Designing an antibody Fv against a Chloropicon Complex 1 LYR protein

The target is the Complex 1 LYR protein domain-containing protein from Chloropicon: MASSTQVGHLFRQYMRAAQKFPDVNVREFLKRRGREEFRKHANETDGTKLKKIITEGEKSIAMIERTSLVYGIYAPKHPSVLMK

The starting antibody Fv, numbered sequentially along each chain, is: VH: QVQLVQSGGEVKKPGASVKVSCKASGYNSDTHLISWVRQAPGQGLEWMGWIFEVLGITNYEQKFQGRVTMTTDTSTGTAYMELRSLTSDDTAVYYCARRGYYYDGRPYPNVMHVWGQGTTVTVSS VL: DIQLTQSPDSLAVSLGERATINCKSSQSLFNSEDNKNLLAWYQQKPGQPPKLLIYWASRRASGVPDRFSGSGSGTDFTLTISSLQAEDVAVYYCQQHLSSAYTFGGGTKVDIK

All structures and binding outcomes here are computed predictions, and none has been measured.

Problem 1. Is the variant with heavy-chain Tyr101→Val, heavy-chain Asn110→Leu and light-chain Ser62→Val predicted to bind better than, worse than or the same as its parent, the starting design?

Solution. Worse, so the parent stays. In CDR-H3, Asn110 hydrogen-bonds to target Asn25. Leucine cannot, and lies against target Val24 while the antibody shifts and heavy-chain Arg99 takes up Asn25. The other changes remove faint contacts with target Ala75 and Leu82. Losing the polar asparagine may be the cost, but the trial does not isolate it.

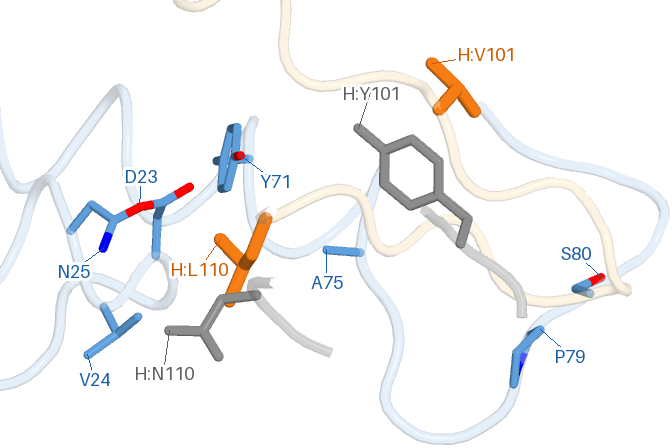
Heavy-chain Asn110→Leu and Tyr101→Val, with old side chains gray, new ones orange, and target residues including Val24, Asn25 and Ala75 blue. Dashes in these pictures mark polar contacts in a single prediction; the discussion ignores those that don't recur across predictions.

Problem 2. Indicate whether heavy-chain Phe52→Val with light-chain Asn31→Lys raises, lowers or preserves predicted binding.

Solution. It lowers it sharply, and both changes are dropped. Phe52 in CDR-H2 nestles against target Phe21, Val26 and Tyr71, whereas Asn31 in CDR-L1 only grazes target Val24 and Arg27. The variant cannot be placed reliably, so its contacts are unknown. Valine is plausibly too small to replace the ring, and lysine may be repelled by Arg27.

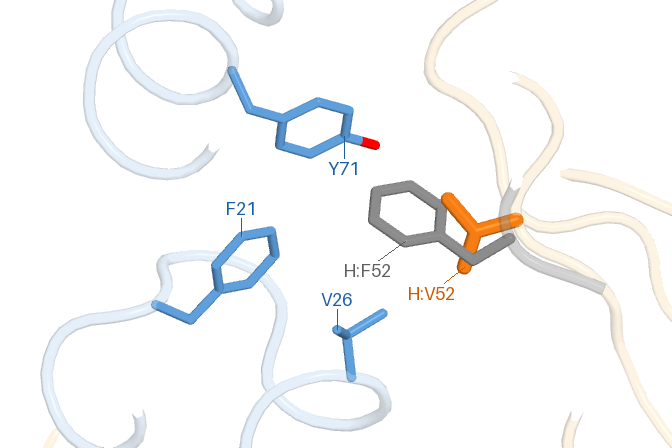
Heavy-chain Phe52→Val, laid onto the parent's pose, with target Phe21, Val26 and Tyr71.

Problem 3. Which direction does the predicted affinity move with heavy-chain Tyr101→Ser and light-chain Ser100→Asp?

Solution. Upward, and this variant becomes the parent. In CDR-L3, aspartate keeps serine's contacts with target Glu28 and Phe29 and turns its hydrogen bond with target Arg32 into a salt bridge. Heavy-chain Ser101 gives up a slight touch on target Ala75, and as the antibody resettles, heavy-chain Tyr102 meets target Tyr71. The charge pair is a likely contributor, though either change could help.

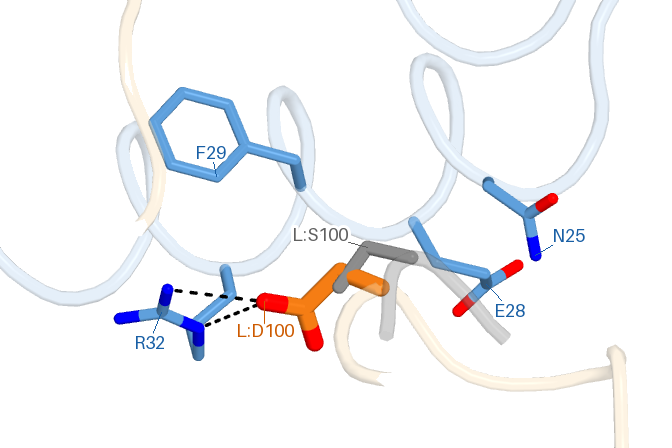
Light-chain Ser100→Asp with target Glu28, Phe29 and Arg32.

Problem 4. Is predicted binding preserved with heavy-chain Asn28→Ser, Arg98→Thr and Ser101→Arg?

Solution. Yes, essentially preserved, and the parent is kept. None of the original residues, in CDR-H1 and CDR-H3, holds a lasting contact with the target. The binding orientation moves, but among the replacements only Arg101 reaches the target, brushing Tyr74. These positions seem to contribute little directly.

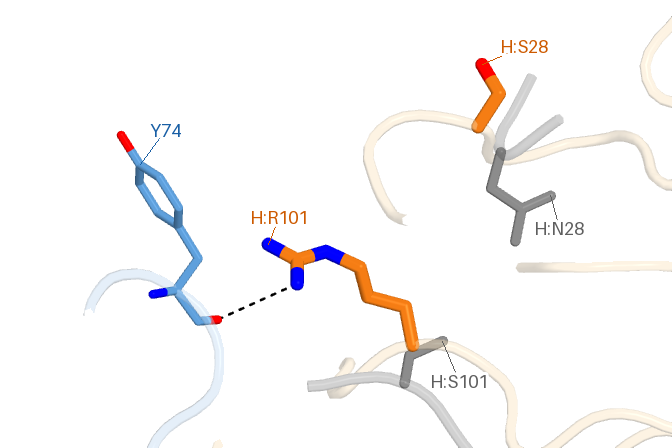
Heavy-chain Ser101→Arg and Asn28→Ser with target Tyr74, the parent laid onto the new pose.

Problem 5. Do heavy-chain Leu55→Trp and Tyr103→Asn weaken or strengthen the modelled grip?

Solution. Neither, it is essentially unchanged, and the parent stays. Leu55 in CDR-H2 sits among target Phe21, Leu30, Met63 and Thr67. Tryptophan keeps these, reaches Val26 and Ile64, and hydrogen-bonds to Thr67, while Asn103 loses a marginal contact with target Pro76. The complex also rearranges: heavy-chain Asn110 gains a hydrogen bond to target Asp23, but heavy-chain Arg99 loses its salt bridge there. The hydrophobic patch appears to accept a larger residue, with gains and losses perhaps cancelling.

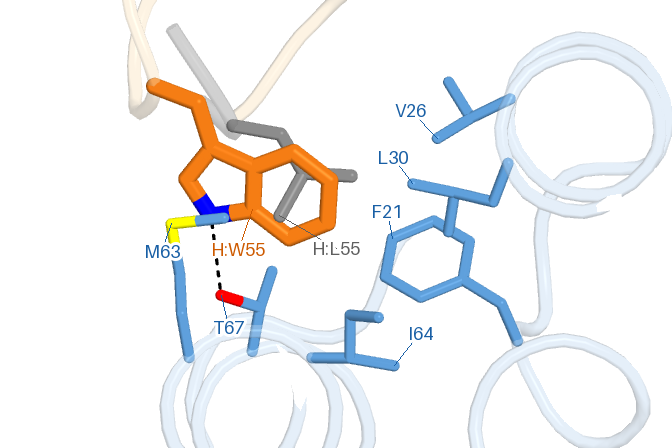
Heavy-chain Leu55→Trp with target Phe21, Val26, Leu30, Met63, Ile64 and Thr67.

Problem 6. With heavy-chain Trp50→Phe, Ser101→Asn and Asp104→Gly, is predicted binding better, worse or the same?

Solution. Worse, so none is kept. Trp50 in CDR-H2 covers target Val26 and Phe29; the smaller ring keeps Phe29 but trades Val26 for the polar Asn25. The two CDR-H3 positions have no stable contact before or after, yet nearby heavy-chain Tyr102 leaves target Tyr71. Poorer hydrophobic cover or a loop loosened by glycine could be responsible.

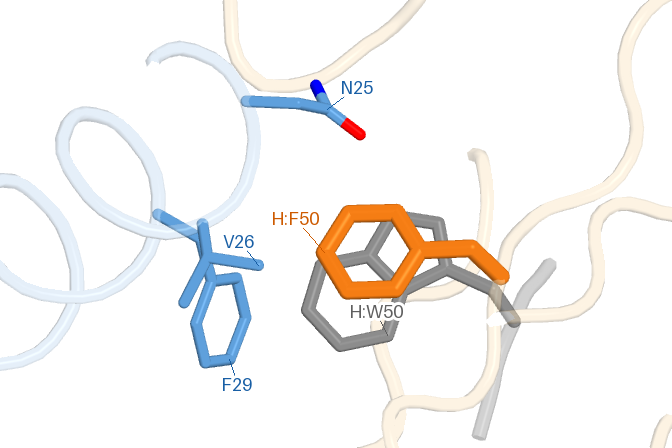
Heavy-chain Trp50→Phe with target Asn25, Val26 and Phe29.

Problem 7. Indicate whether heavy-chain Leu55→Phe and Tyr102→Phe raise, lower or preserve computed binding.

Solution. They lower it, and the parent stands. Phe55 retains target Met63 and Thr67 and adds Ile64, but lets go of Phe21 and Leu30, which both leucine and tryptophan reach. Phe102, lacking the hydroxyl, loses tyrosine's contacts with target Tyr71 and Ala75. Either loss could matter, despite a hydrogen bond from heavy-chain Arg99 to Tyr71 in the shifted complex.

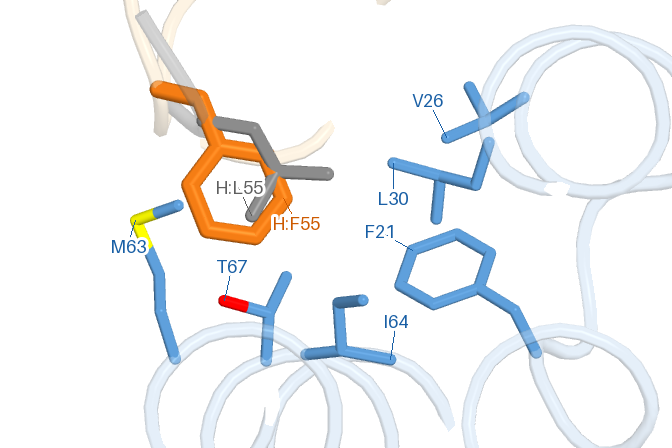
Heavy-chain Leu55→Phe with target Phe21, Leu30, Met63, Ile64 and Thr67.

Problem 8. Which way does the expected affinity move with heavy-chain Leu55→Arg and Tyr102→Thr?

Solution. Steeply downward, and both are discarded. The antibody moves, and of leucine's partners Arg55 keeps only target Thr67, with which it hydrogen-bonds. Its positive charge also lands near target Arg66. Thr102 loses target Tyr71 and Ala75. Replacing hydrophobic contact with charge repulsion probably explains much of the fall.

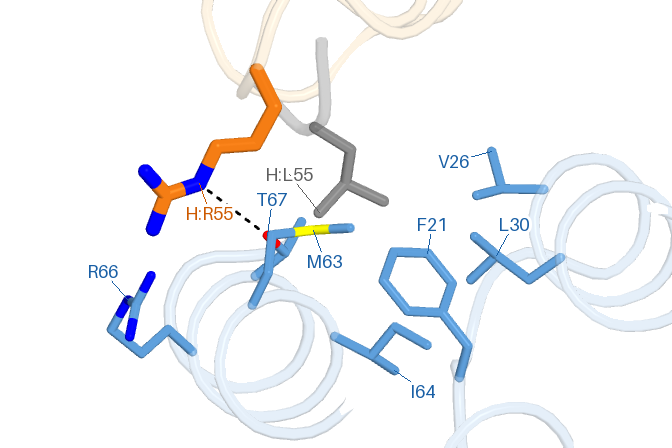
Heavy-chain Leu55→Arg with target Phe21, Leu30, Met63, Arg66 and Thr67.

Problem 9. Is modelled binding preserved with heavy-chain Arg99→His and light-chain Leu38→Met?

Solution. No, it is reduced, and the parent remains. Arg99 in CDR-H3 forms a salt bridge with target Asp23 and a hydrogen bond to Asn25, while the shorter, mostly neutral histidine only skims Asn25. In CDR-L1, methionine rests on target Val24 as leucine does. Losing arginine's polar reach is the likelier cause, and a new salt bridge from light-chain Glu33 to target Lys31 does not rescue the variant.

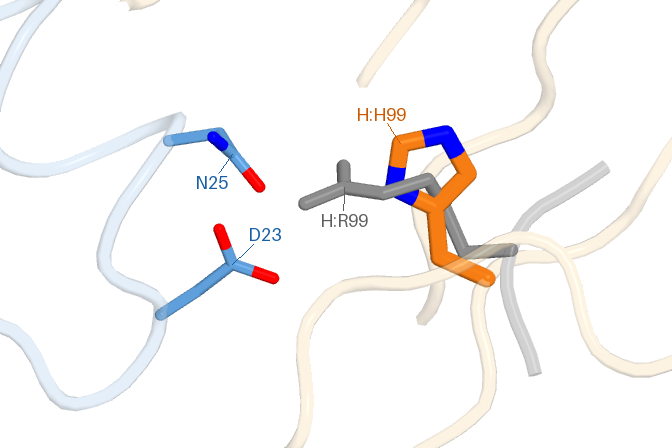
Heavy-chain Arg99→His with target Asp23 and Asn25.

Problem 10. Is predicted binding better, worse or the same with heavy-chain Asp30→His, heavy-chain Arg98→Asn and light-chain Asp100→Phe?

Solution. Far worse, and nothing carries forward. No trustworthy bound structure emerges, so only the parent offers clues. There, neither heavy-chain residue engages the target, while Asp100 pairs with target Arg32. Phenylalanine removes that charge and adds bulk, making it the main suspect, although the other changes could disturb their loops.

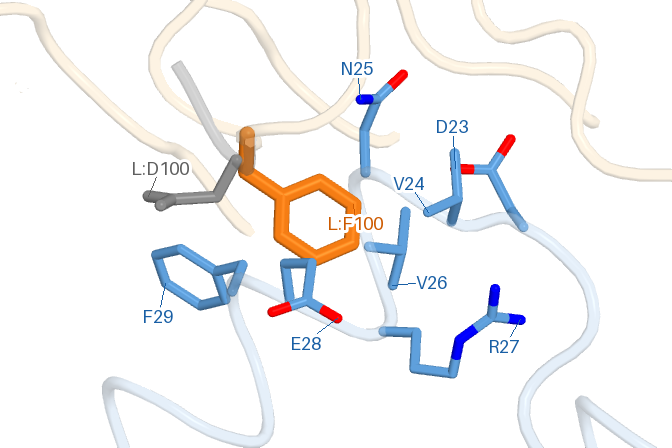
Light-chain Asp100→Phe, laid onto the parent's pose, with target residues Asp23 through Phe29.

Problem 11. Indicate whether heavy-chain Val54→Ala with light-chain His97→Arg raises, lowers or preserves predicted binding.

Solution. It raises it, giving a new parent. Ala54 in CDR-H2 swaps valine's firm contact with target Thr67 for light touches on Met63 and Thr67. Arg97 in CDR-L3 keeps the backbone hydrogen bond to target Asn25. As the antibody reseats, heavy-chain Leu33, Phe52 and Asn110 gain target Val26, Thr67 and Asp23, respectively, while heavy-chain Trp50, Arg99 and Tyr102 lose Val26, Asp23 and Tyr71. This exchange does not clearly explain the gain.

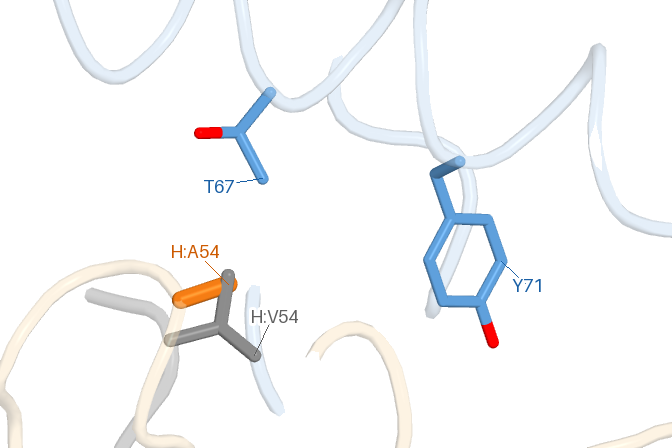
Heavy-chain Val54→Ala with target Thr67 and Tyr71.

Problem 12. Which direction does the computed affinity take with heavy-chain Pro107→Val and light-chain Asn31→Asp?

Solution. Downward, so the parent is retained. Asp31 turns a glancing contact with target Arg27 into a salt bridge. However, Pro107 in CDR-H3 rests on target Ala75, and valine merely brushes Pro76. Heavy-chain Leu33, Tyr102 and Asn110 also lose their packing with target Val26, Pro76 and Asp23. Proline's rigid ring may hold the loop in a useful shape.

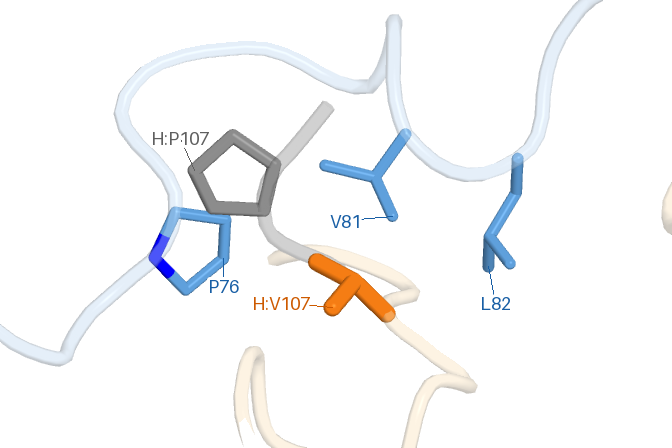
Heavy-chain Pro107→Val with target Pro76, Val81 and Leu82, the parent laid onto the new pose.

Problem 13. Is expected binding preserved with heavy-chain Thr31→Ile and light-chain Asn31→Ser?

Solution. Yes, essentially, and the parent stays. In CDR-H1, isoleucine settles against target Val70 and Tyr71, which threonine only skirts. Light-chain Ser31 keeps a faint contact with target Arg27 and loses the one with Val24. The added hydrophobic contact brings no evident net benefit in this pairing.

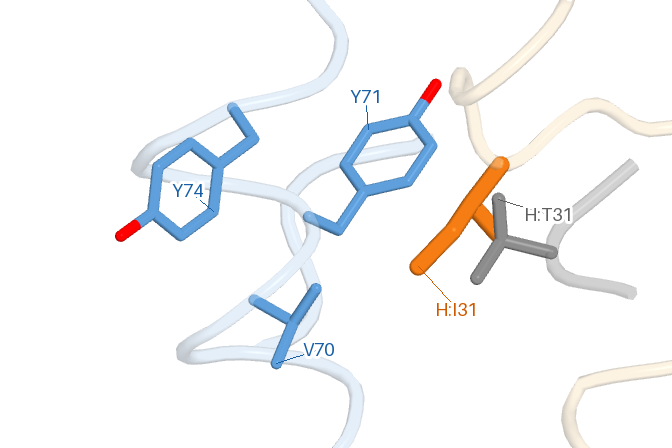
Heavy-chain Thr31→Ile with target Val70, Tyr71 and Tyr74.

Problem 14. Do heavy-chain Pro107→Val and light-chain Asp100→Ser weaken or strengthen the predicted grip?

Solution. They weaken it, and neither is adopted. Serine reduces the salt bridge with target Arg32 to a hydrogen bond, and valine loses target Ala75. In the altered pose, heavy-chain Trp50 regains target Val26, but heavy-chain Leu33 and Asn110 lose Val26 and Asp23, as in trial 12. The repetition suggests a structural role for proline, though the missing charge may also count.

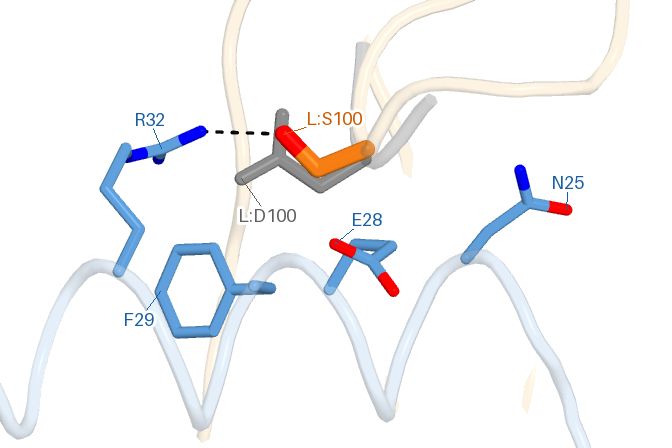
Light-chain Asp100→Ser with target Glu28, Phe29 and Arg32.

Problem 15. Is modelled binding better, worse or the same with heavy-chain Leu33→Thr and Gly105→Asp?

Solution. About the same, so the parent continues. The shorter Thr33 in CDR-H1 scarcely reaches target Val26, leucine's partner, but heavy-chain Trp50 picks up that contact and may compensate. Asp105 in CDR-H3 gives up only fleeting contacts with target Pro76 and Lys77.

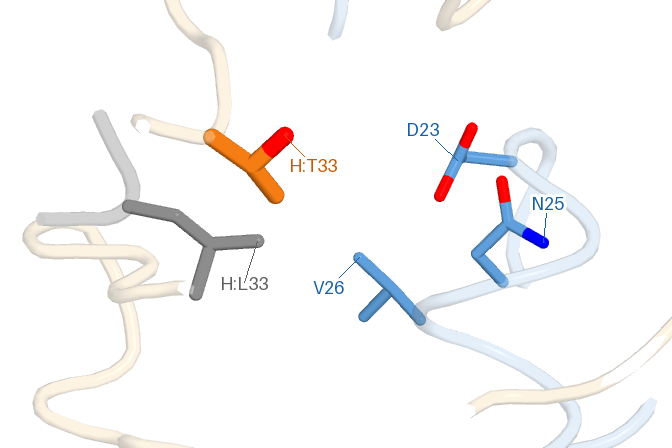
Heavy-chain Leu33→Thr with target Asp23, Asn25 and Val26.

Problem 16. Indicate whether heavy-chain Tyr102→Arg with light-chain Asn31→His and Glu33→Asp raises, lowers or preserves predicted binding.

Solution. It raises it, and all three enter the parent. Where asparagine hardly engages, His31 lies against target Val24 and Glu28 and hydrogen-bonds to Glu28. With the antibody repositioned, light-chain Arg97 adds a hydrogen bond to target Asn25, and light-chain Leu98 a backbone one to target Arg32. These gains may outweigh the losses: Arg102 leaves target Pro76 and Pro79, and the shorter Asp33 forfeits a hydrogen bond to target Gln19 and salt bridges to Arg27 and Lys31, while staying near the like-charged Glu28. No single change can be credited.

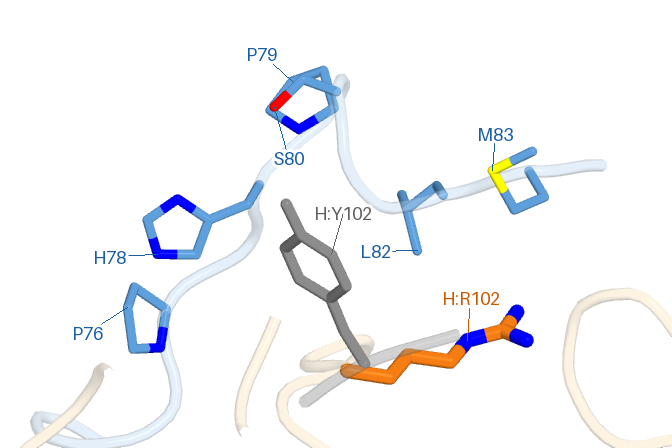
Heavy-chain Tyr102→Arg with target Pro76, His78, Pro79 and Ser80.

Problem 17. Which way does the predicted affinity move with light-chain Asp33→Gln and Ala101→Phe?

Solution. Nowhere; it stays about level, and the parent is kept. Neutral glutamine in CDR-L1 removes the like charge beside target Glu28 and hydrogen-bonds to target Gln19. Position 101 in CDR-L3 makes no lasting contact with either side chain. The contacts look improved and do not explain the flat result.

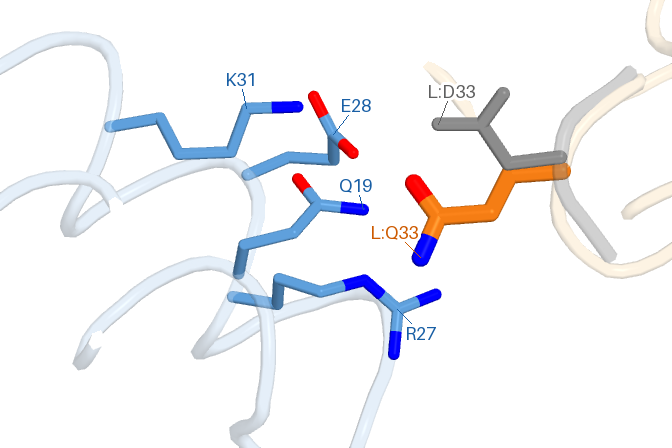
Light-chain Asp33→Gln with target Gln19, Arg27, Glu28 and Lys31.

The best design is that of trial 16, which is predicted to bind far better than the start and has a confidently modelled interface. It carries heavy-chain Val54→Ala, Tyr101→Ser and Tyr102→Arg, and light-chain Asn31→His, Glu33→Asp, His97→Arg and Ser100→Asp.

Its sequence is: VH: QVQLVQSGGEVKKPGASVKVSCKASGYNSDTHLISWVRQAPGQGLEWMGWIFEALGITNYEQKFQGRVTMTTDTSTGTAYMELRSLTSDDTAVYYCARRGSRYDGRPYPNVMHVWGQGTTVTVSS VL: DIQLTQSPDSLAVSLGERATINCKSSQSLFHSDDNKNLLAWYQQKPGQPPKLLIYWASRRASGVPDRFSGSGSGTDFTLTISSLQAEDVAVYYCQQRLSDAYTFGGGTKVDIK

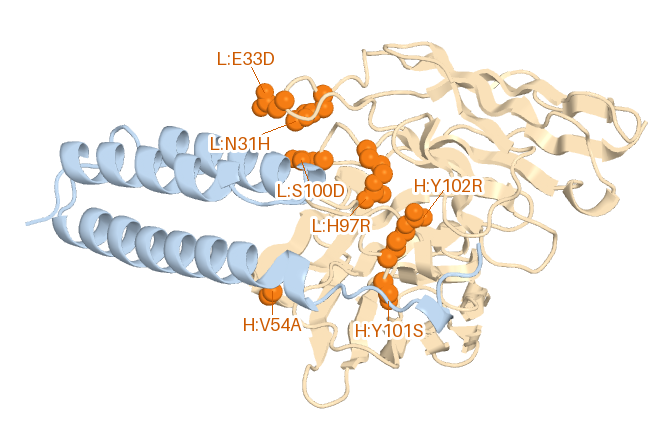
The whole final complex, with the target pale blue, the binder pale orange, and side chains that differ from the start as orange spheres.

The predictions favor a hydrophobic CDR-H2 against the target's helices. That means large aromatics at heavy-chain 50 and 52, with Trp50 on target Phe29 and Phe52 among target Phe21, Val26, Thr67 and Tyr71. At heavy-chain 55, leucine suits the patch around target Leu30 and Met63, and tryptophan appears tolerated.

Around this core they favor polar partners: light-chain Asp100 for target Arg32, light-chain Asp34 for target Arg27, light-chain His31 for target Glu28 and light-chain Arg97 for target Asn25. In CDR-H3 they favor keeping heavy-chain Arg99 and Asn110, which end up hydrogen-bonded to target Tyr71 and Asp23, along with the rigid heavy-chain Pro107.

Because the changes come in groups, these preferences are inferences. On that basis, the predictions argue against shrinking the CDR-H2 aromatics, putting phenylalanine or a positive charge at heavy-chain 55, or removing the negative charge at light-chain 100. They also give little reason to count on an added contact when existing ones are lost with it.